# Designing a minibinder for a MoaD/ThiS family protein

The target is a MoaD/ThiS family protein from Methanomicrobiaceae.

Target sequence: MPGLRPSACDDGGDQSMKIHIRAFARFREDFGERTDLTVPDACTLPDALRELTALKGHPETLFDDDGAVKDFVLVMVGGERLAPEDRHARLLAEGDEIVIYPPVSGG

Starting binder: SLRQLKNLLEFLLSIALQMRKVVRAKARRGDSELRRIARENERLVDEFRRLVRRAERSSDDREVRRLARRLERLIDRIVRTTRRAEARARALQQ

Modelled complex:
Amino acid sequence: MPGLRPSACDDGGDQSMKIHIRAFARFREDFGERTDLTVPDACTLPDALRELTALKGHPETLFDDDGAVKDFVLVMVGGERLAPEDRHARLLAEGDEIVIYPPVSGG
Amino acid sequence: SLRQLKNLLEFLLSIALQMRKVVRAKARRGDSELRRIARENERLVDEFRRLVRRAERSSDDREVRRLARRLERLIDRIVRTTRRAEARARALQQ
Repeated sequence: MPGLRPSACDDGGDQSMKIHIRAFARFREDFGERTDLTVPDACTLPDALRELTALKGHPETLFDDDGAVKDFVLVMVGGERLAPEDRHARLLAEGDEIVIYPPVSGG
Repeated sequence: SLRQLKNLLEFLLSIALQMRKVVRAKARRGDSELRRIARENERLVDEFRRLVRRAERSSDDREVRRLARRLERLIDRIVRTTRRAEARARALQQ
């Protein structure tokens, strides 16, 4: 079949949403200060961060060997700080801003 | 939303205060250069806190957005002085 390829966001009628990732300090160098993503409506916080690392590299910066977001990474979603135990199931909403910040050493 | 923006600024303030704590600790065992970097870092964190409190008191969306942009640049300076303090501290251990 001749290939008219739709965008990655348009795959069979599933709804998508736009989210924003803000990276600070050394994360800005690895991931860029601001990245906009189009993701499925059922996207979780770890899914969005996995997409970020797929686009920008450096998955070891955010994820441990088990594939979880490192506990010491500081994360805020939609103006709410997320403790590590709250991250794995956190569903994102349209227009959410994810903020990531590296650990502050020595403290 | 304005509430979410203010929450972000408070989050950044908590991080800036933590960086000040770390730099203060390193400066206690440092040389005069490390102490100078620490004083600069502290001055920047104090300015950061002042501006966050101004943003918290404001109900003017344009003013809070202007303060947020200024605070984003200021956090970059705080990070740089923190990195400089860390680098100097490492050099003194060698």

All structures and binding effects described here are inferred by computation, not measured.

## Around the target's F24 and M76

What does the mutation I75L do in the binder's third helix?

It is predicted to strengthen binding. Leucine rests against the target's F24, as isoleucine did, while binder V79 loses contact with target A25. The contacts show no obvious gain, though leucine generally suits a helix better. This variant becomes the incumbent, the best design so far and the base for further mutations.

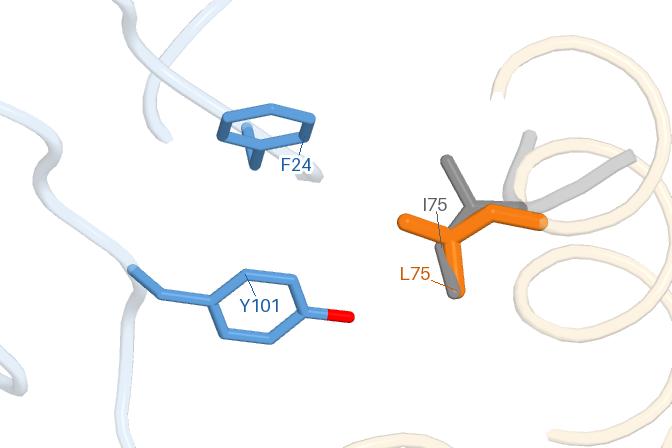
I75L beside target F24 and Y101, with the old side chain gray, the new one orange and target residues blue. Here and below, any dashes link polar atoms that lie close in one sampled model; the discussion ignores those that don't recur across predictions.

How do Q4R and L8E fare together in the first helix?

Predicted affinity falls sharply, and no reliable bound structure emerges. Binder Q4 had hydrogen-bonded to the backbone of target G78, and L8 had lain against target M76 and V99. A charge on that hydrophobic patch is plausibly costly, but either mutation could be responsible. Both are dropped.

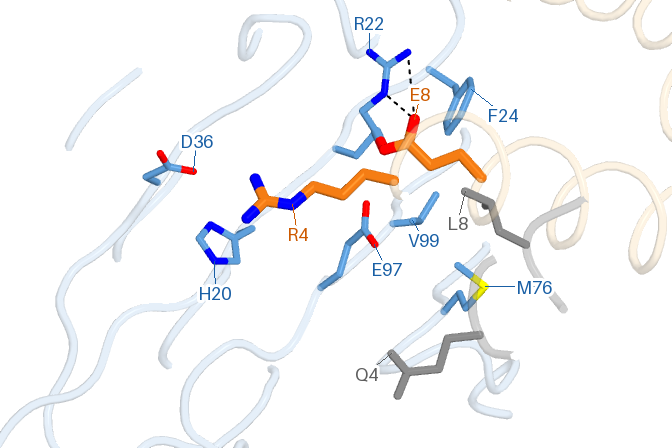
Q4R and L8E near target F24, M76 and V99.

What if position 8 takes a phenylalanine, L8F?

The calculation disfavors it. The ring is hydrophobic, like the leucine that met target M76 and V99, but the binder's placement becomes too uncertain for contacts to explain the result. The incumbent keeps L8.

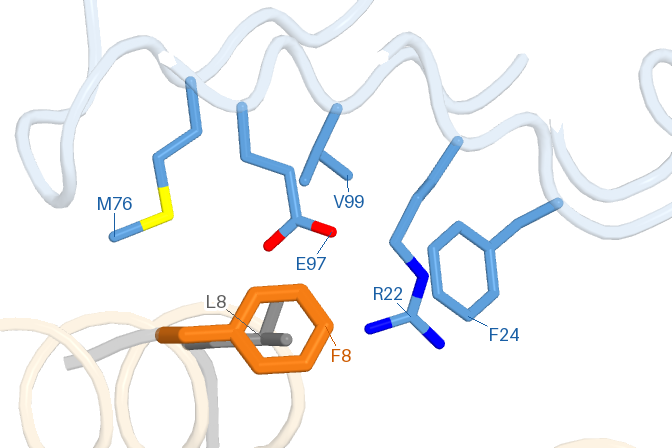
L8F near target F24, M76 and V99.

## Around the target's Y101 and V104

What happens with M19H, farther along the first helix?

Predicted affinity rises greatly. Methionine only leaned on the target's V104. Histidine preserves that contact and adds a hydrogen bond to target Y101, so its polar ring probably serves both neighbors at once. H19 is carried forward.

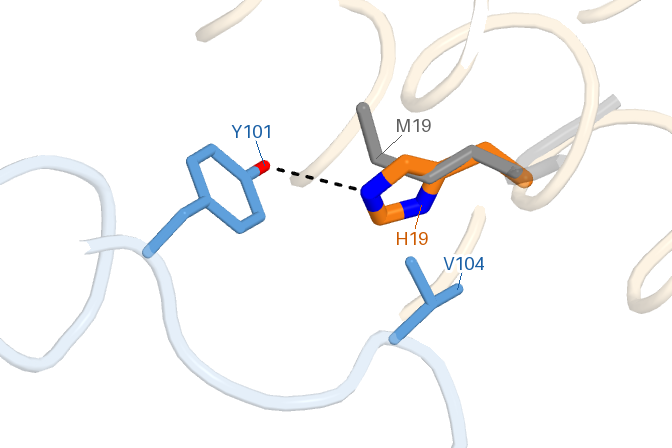
M19H with target Y101 and V104.

And E72K with L75F, in the third helix?

The pair is predicted to weaken binding. Binder E72 had a salt bridge to target R22 but sat near the like-charged E33. Lysine pairs with E33, only to approach the target's positive R28. Binder position 75, which now lies against target Y101, stays there as phenylalanine. Binder Q4 also loses its bond to target G78, and L8 its contact with target M76. The mutations cannot be judged separately, and neither is kept.

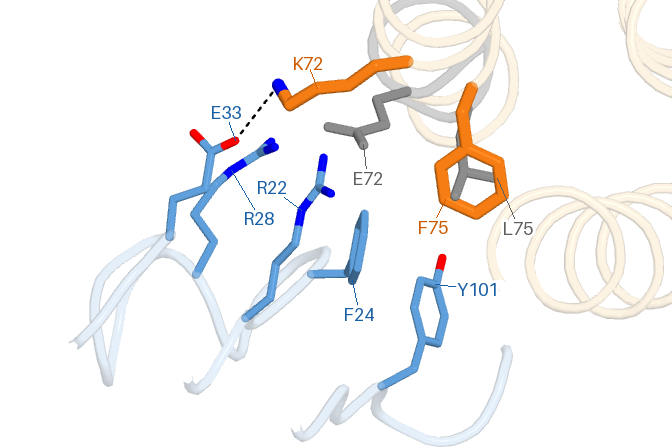
E72K and L75F among target R22, F24, R28, E33 and Y101.

What comes of Q18M in the first helix?

Predicted binding is about the same. Glutamine and methionine both lie against target V104, and the more hydrophobic side chain finds no new partner. The incumbent retains Q18.

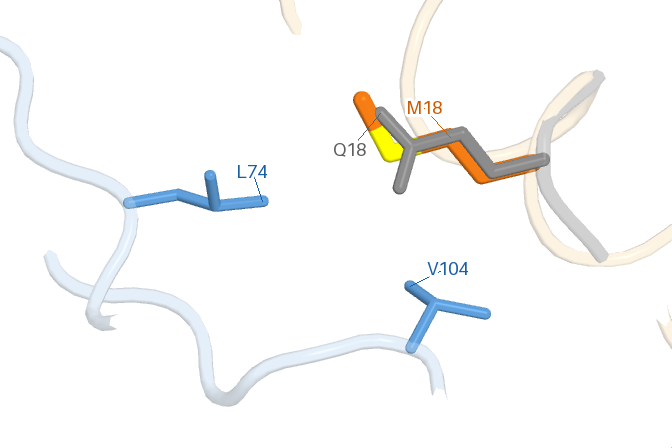
Q18M near target L74 and V104.

What about the binder mutations A25R and V79N?

The calculation favors them. Position 25, in the first helix, has no stable target contact before or after. Position 79, in the third, goes from grazing target Y101 to grazing both Y101 and the target's own A25. Elsewhere, binder E86 gains a hydrogen bond to the backbone of target G106, while binder R83 loses its salt bridge to target E29. The benefit may be indirect, and both mutations join the incumbent.

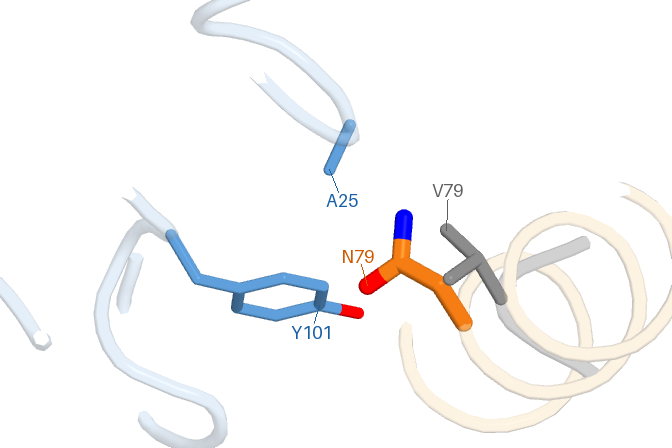
V79N beside target A25 and Y101.

## The target's strands and C-terminal tail

How does the incumbent respond to L8F and Q18M together?

Binding is predicted to strengthen, and both are adopted. Binder F8 keeps leucine's contacts with target M76 and V99 and also reaches target F24, which binder L12 leaves. Binder F11 gains target V75, and M18 stays on target V104. Alone, on earlier incumbents, L8F was disfavored and Q18M was neutral, so the larger ring's fit may depend on M18 or on the mutations adopted in between.

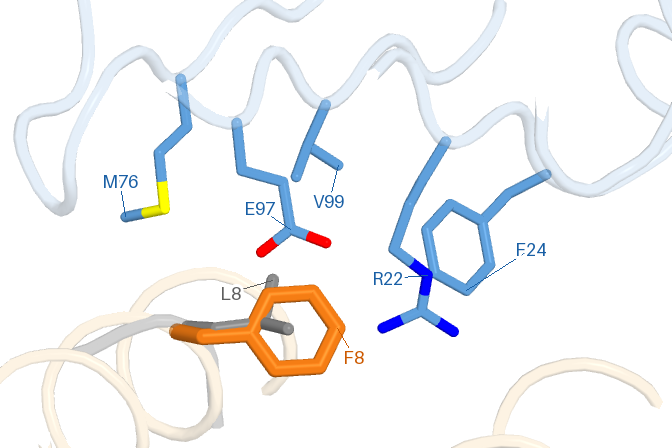
L8F near target F24, M76 and V99.

What follows from reversing charges with R53E and E86K?

Predicted affinity hardly moves. Binder position 53, in the second helix, holds no lasting target contact either way. In the third helix, E86 had hydrogen-bonded to target S105 and the G106 backbone. Lysine bonds to the backbone at V104 and G106 instead, while binder R83 loses its backbone bond to V104. The exchange seems even, and the incumbent stands.

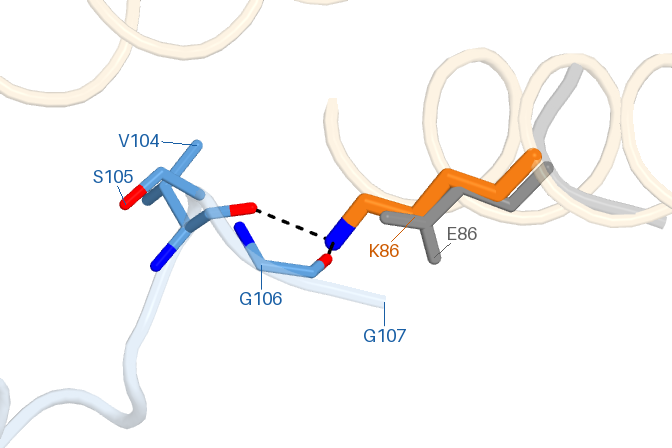
E86K beside target V104 to G107.

What is the effect of S14P with E86A?

The calculation strongly disfavors this variant. Proline removes binder S14's hydrogen bond to target R81 and may distort the first helix. Alanine cannot form E86's side-chain bonds and merely brushes target G106 and G107. Binder Q4 and R83 lose their bonds to the target backbone too. Proline is a likely cause, though it is not tested alone. Both are discarded.

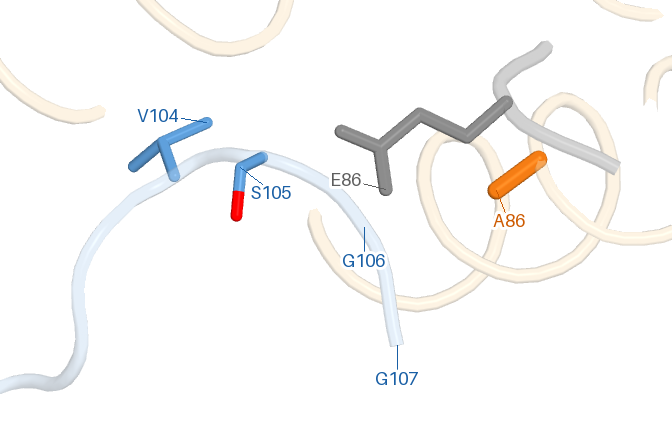
E86A beside target V104 to G107.

And E86K by itself?

Predicted binding is essentially unchanged, so E86 stays. This time lysine only skims target V104 and S105. Position 86's hydrogen bonds are gone, as is binder R83's bond to target V104, which suggests that these tail contacts contribute little.

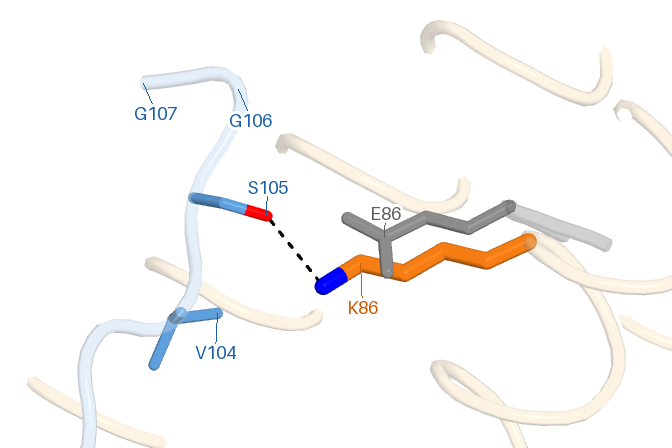
E86K with target V104, S105, G106 and G107.

## The middle of the first helix

What does F11L do?

It is predicted to weaken binding greatly. Binder F11 spreads across target L74, V75, M76, R81 and V99, whereas leucine reaches only M76 and R81. Binder F8 picks up target R22, but Q4 loses its bond to target G78. Leucine appears too small to cover this surface, and F11 remains.

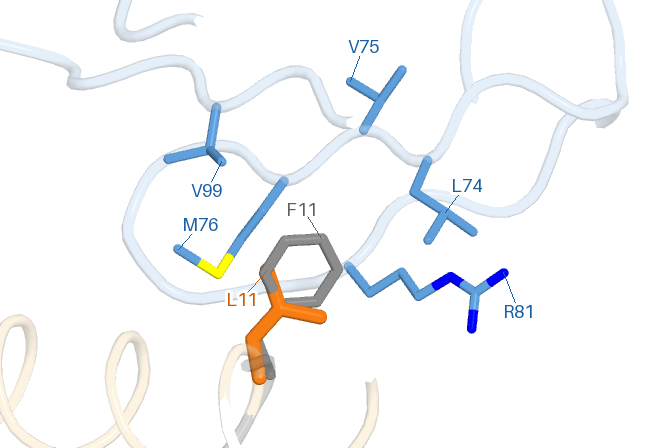
F11L against target L74, V75, M76, R81 and V99.

How does F11Q fare alongside T82N in the third helix?

Predicted affinity drops steeply, and neither is retained. Glutamine also meets only target M76 and R81, and brings a polar group to a largely hydrophobic patch. Binder position 82 stays in faint contact with target V104. Binder Q4, N7 and R83 lose their holds on target G78, G79 and V104, respectively. Given F11L, the missing ring is the likelier cause.

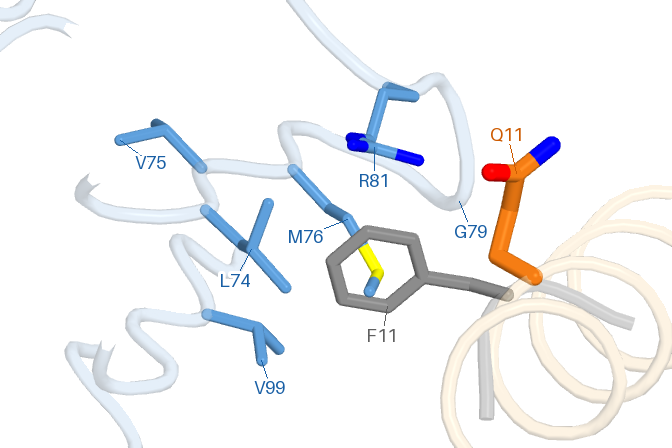
F11Q near target L74, M76, R81 and V99.

What about L13F, in the same helix as F11?

The calculation is indifferent. Neither side chain makes steady contact with the target, so the ring presumably has nothing there to cover. L13 is left in place.

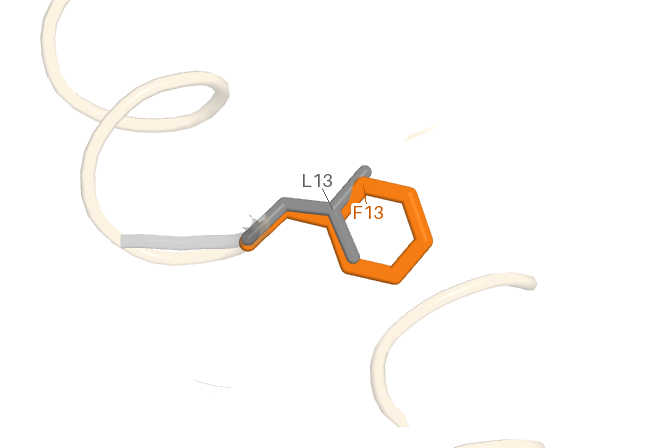
L13F, with no target residue close enough to be drawn.

How does methionine do at position 11, in F11M?

It is heavily disfavored by the calculation. Methionine touches target M76 and V99 but gives up L74, V75 and R81. As with leucine, hydrophobicity alone seems a poor substitute for a broad, flat ring. The incumbent keeps F11.

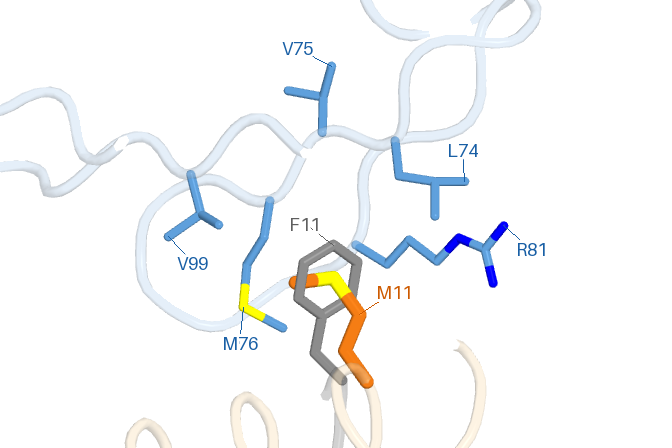
F11M against target L74, V75, M76, R81 and V99.

## The third helix and its neighbors

What results from M18D with T82L?

Predicted affinity falls. Binder D18 still meets target V104, but places a charge against a hydrophobic side chain. Binder L82, like threonine, hardly touches V104, and now brushes S105 too. Binder H19 gains packing against target Y101, while R83 and E86 lose their bonds to the target backbone. Aspartate may be the problem, though it is not isolated. Both are set aside.

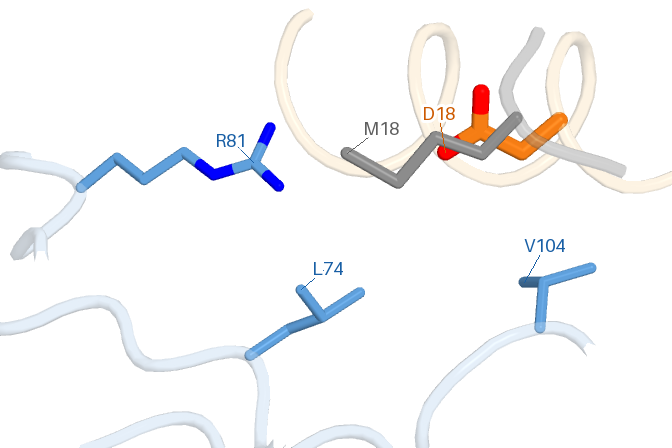
M18D near target L74, R81 and V104.

And L75H combined with E86Q?

The pair is predicted to weaken binding substantially and is not kept. Binder H75 lies against target Y101, as leucine did, and adds a hydrogen bond to it. Q86 trades glutamate's bonds for one to the target's S105 backbone. Binder Q4 and K26 gain contacts with target G79 and G106, but F11, E72 and R83 lose theirs with target V75, F24 and V104. Since position 86 tolerated lysine, suspicion falls on the polar ring at 75.

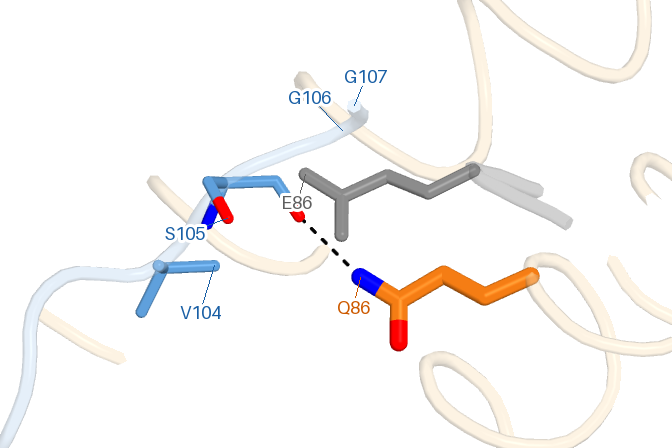
E86Q beside target V104 to G107.

What does lengthening an acidic side chain with D76E do?

It leaves predicted affinity about level. Either acid forms a salt bridge with target R28, so charge probably matters more than length. Binder Q4 gains contact with target G79, and E86 loses its bond to target S105. The incumbent keeps D76.

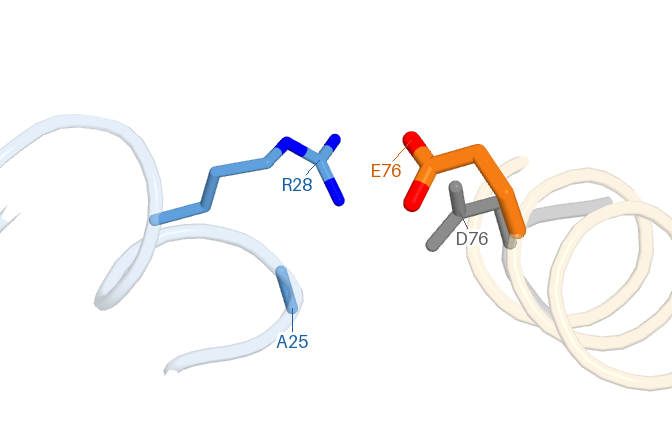
D76E near target A25 and R28.

## What the target wants from a binder

The best design overall carries L8F, Q18M, M19H, A25R, I75L and V79N. It has a confidently modelled interface and is predicted to bind far more strongly than the starting binder.

Final binder: SLRQLKNFLEFLLSIALMHRKVVRRKARRGDSELRRIARENERLVDEFRRLVRRAERSSDDREVRRLARRLERLLDRINRTTRRAEARARALQQ

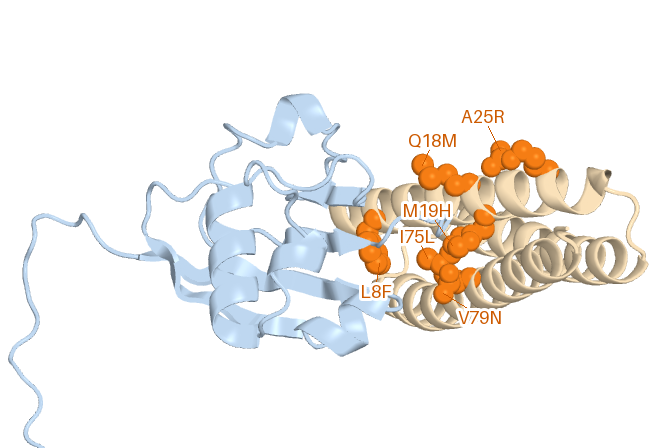
The final complex, with the target pale blue, the binder pale orange and the mutated side chains as orange spheres.

The predictions favor a first helix that covers the target's hydrophobic strands. Binder F11 is central, over target L74, V75, M76, R81 and V99, with I15 alongside on L74 and Y101. Phenylalanine at binder position 8 extends the cover to target F24, though it is favored only in combination. Histidine at 19, bonding to target Y101 while touching V104, gives the largest predicted gain. Binder Q4, N7 and S14 supply hydrogen bonds to target G78, G79 and R81.

In the third helix, the predictions favor leucine at 75 against target Y101, with acids retained at 72 and 76 facing target R22 and R28. Binder position 86 tolerates either charge, and 18 accepts glutamine or methionine.

The calculations argue most clearly against giving up the ring at binder position 11. With less certainty, because these mutations came in pairs, they also discourage acids at 8 or 18, proline at 14, lysine at 72, and histidine or phenylalanine at 75.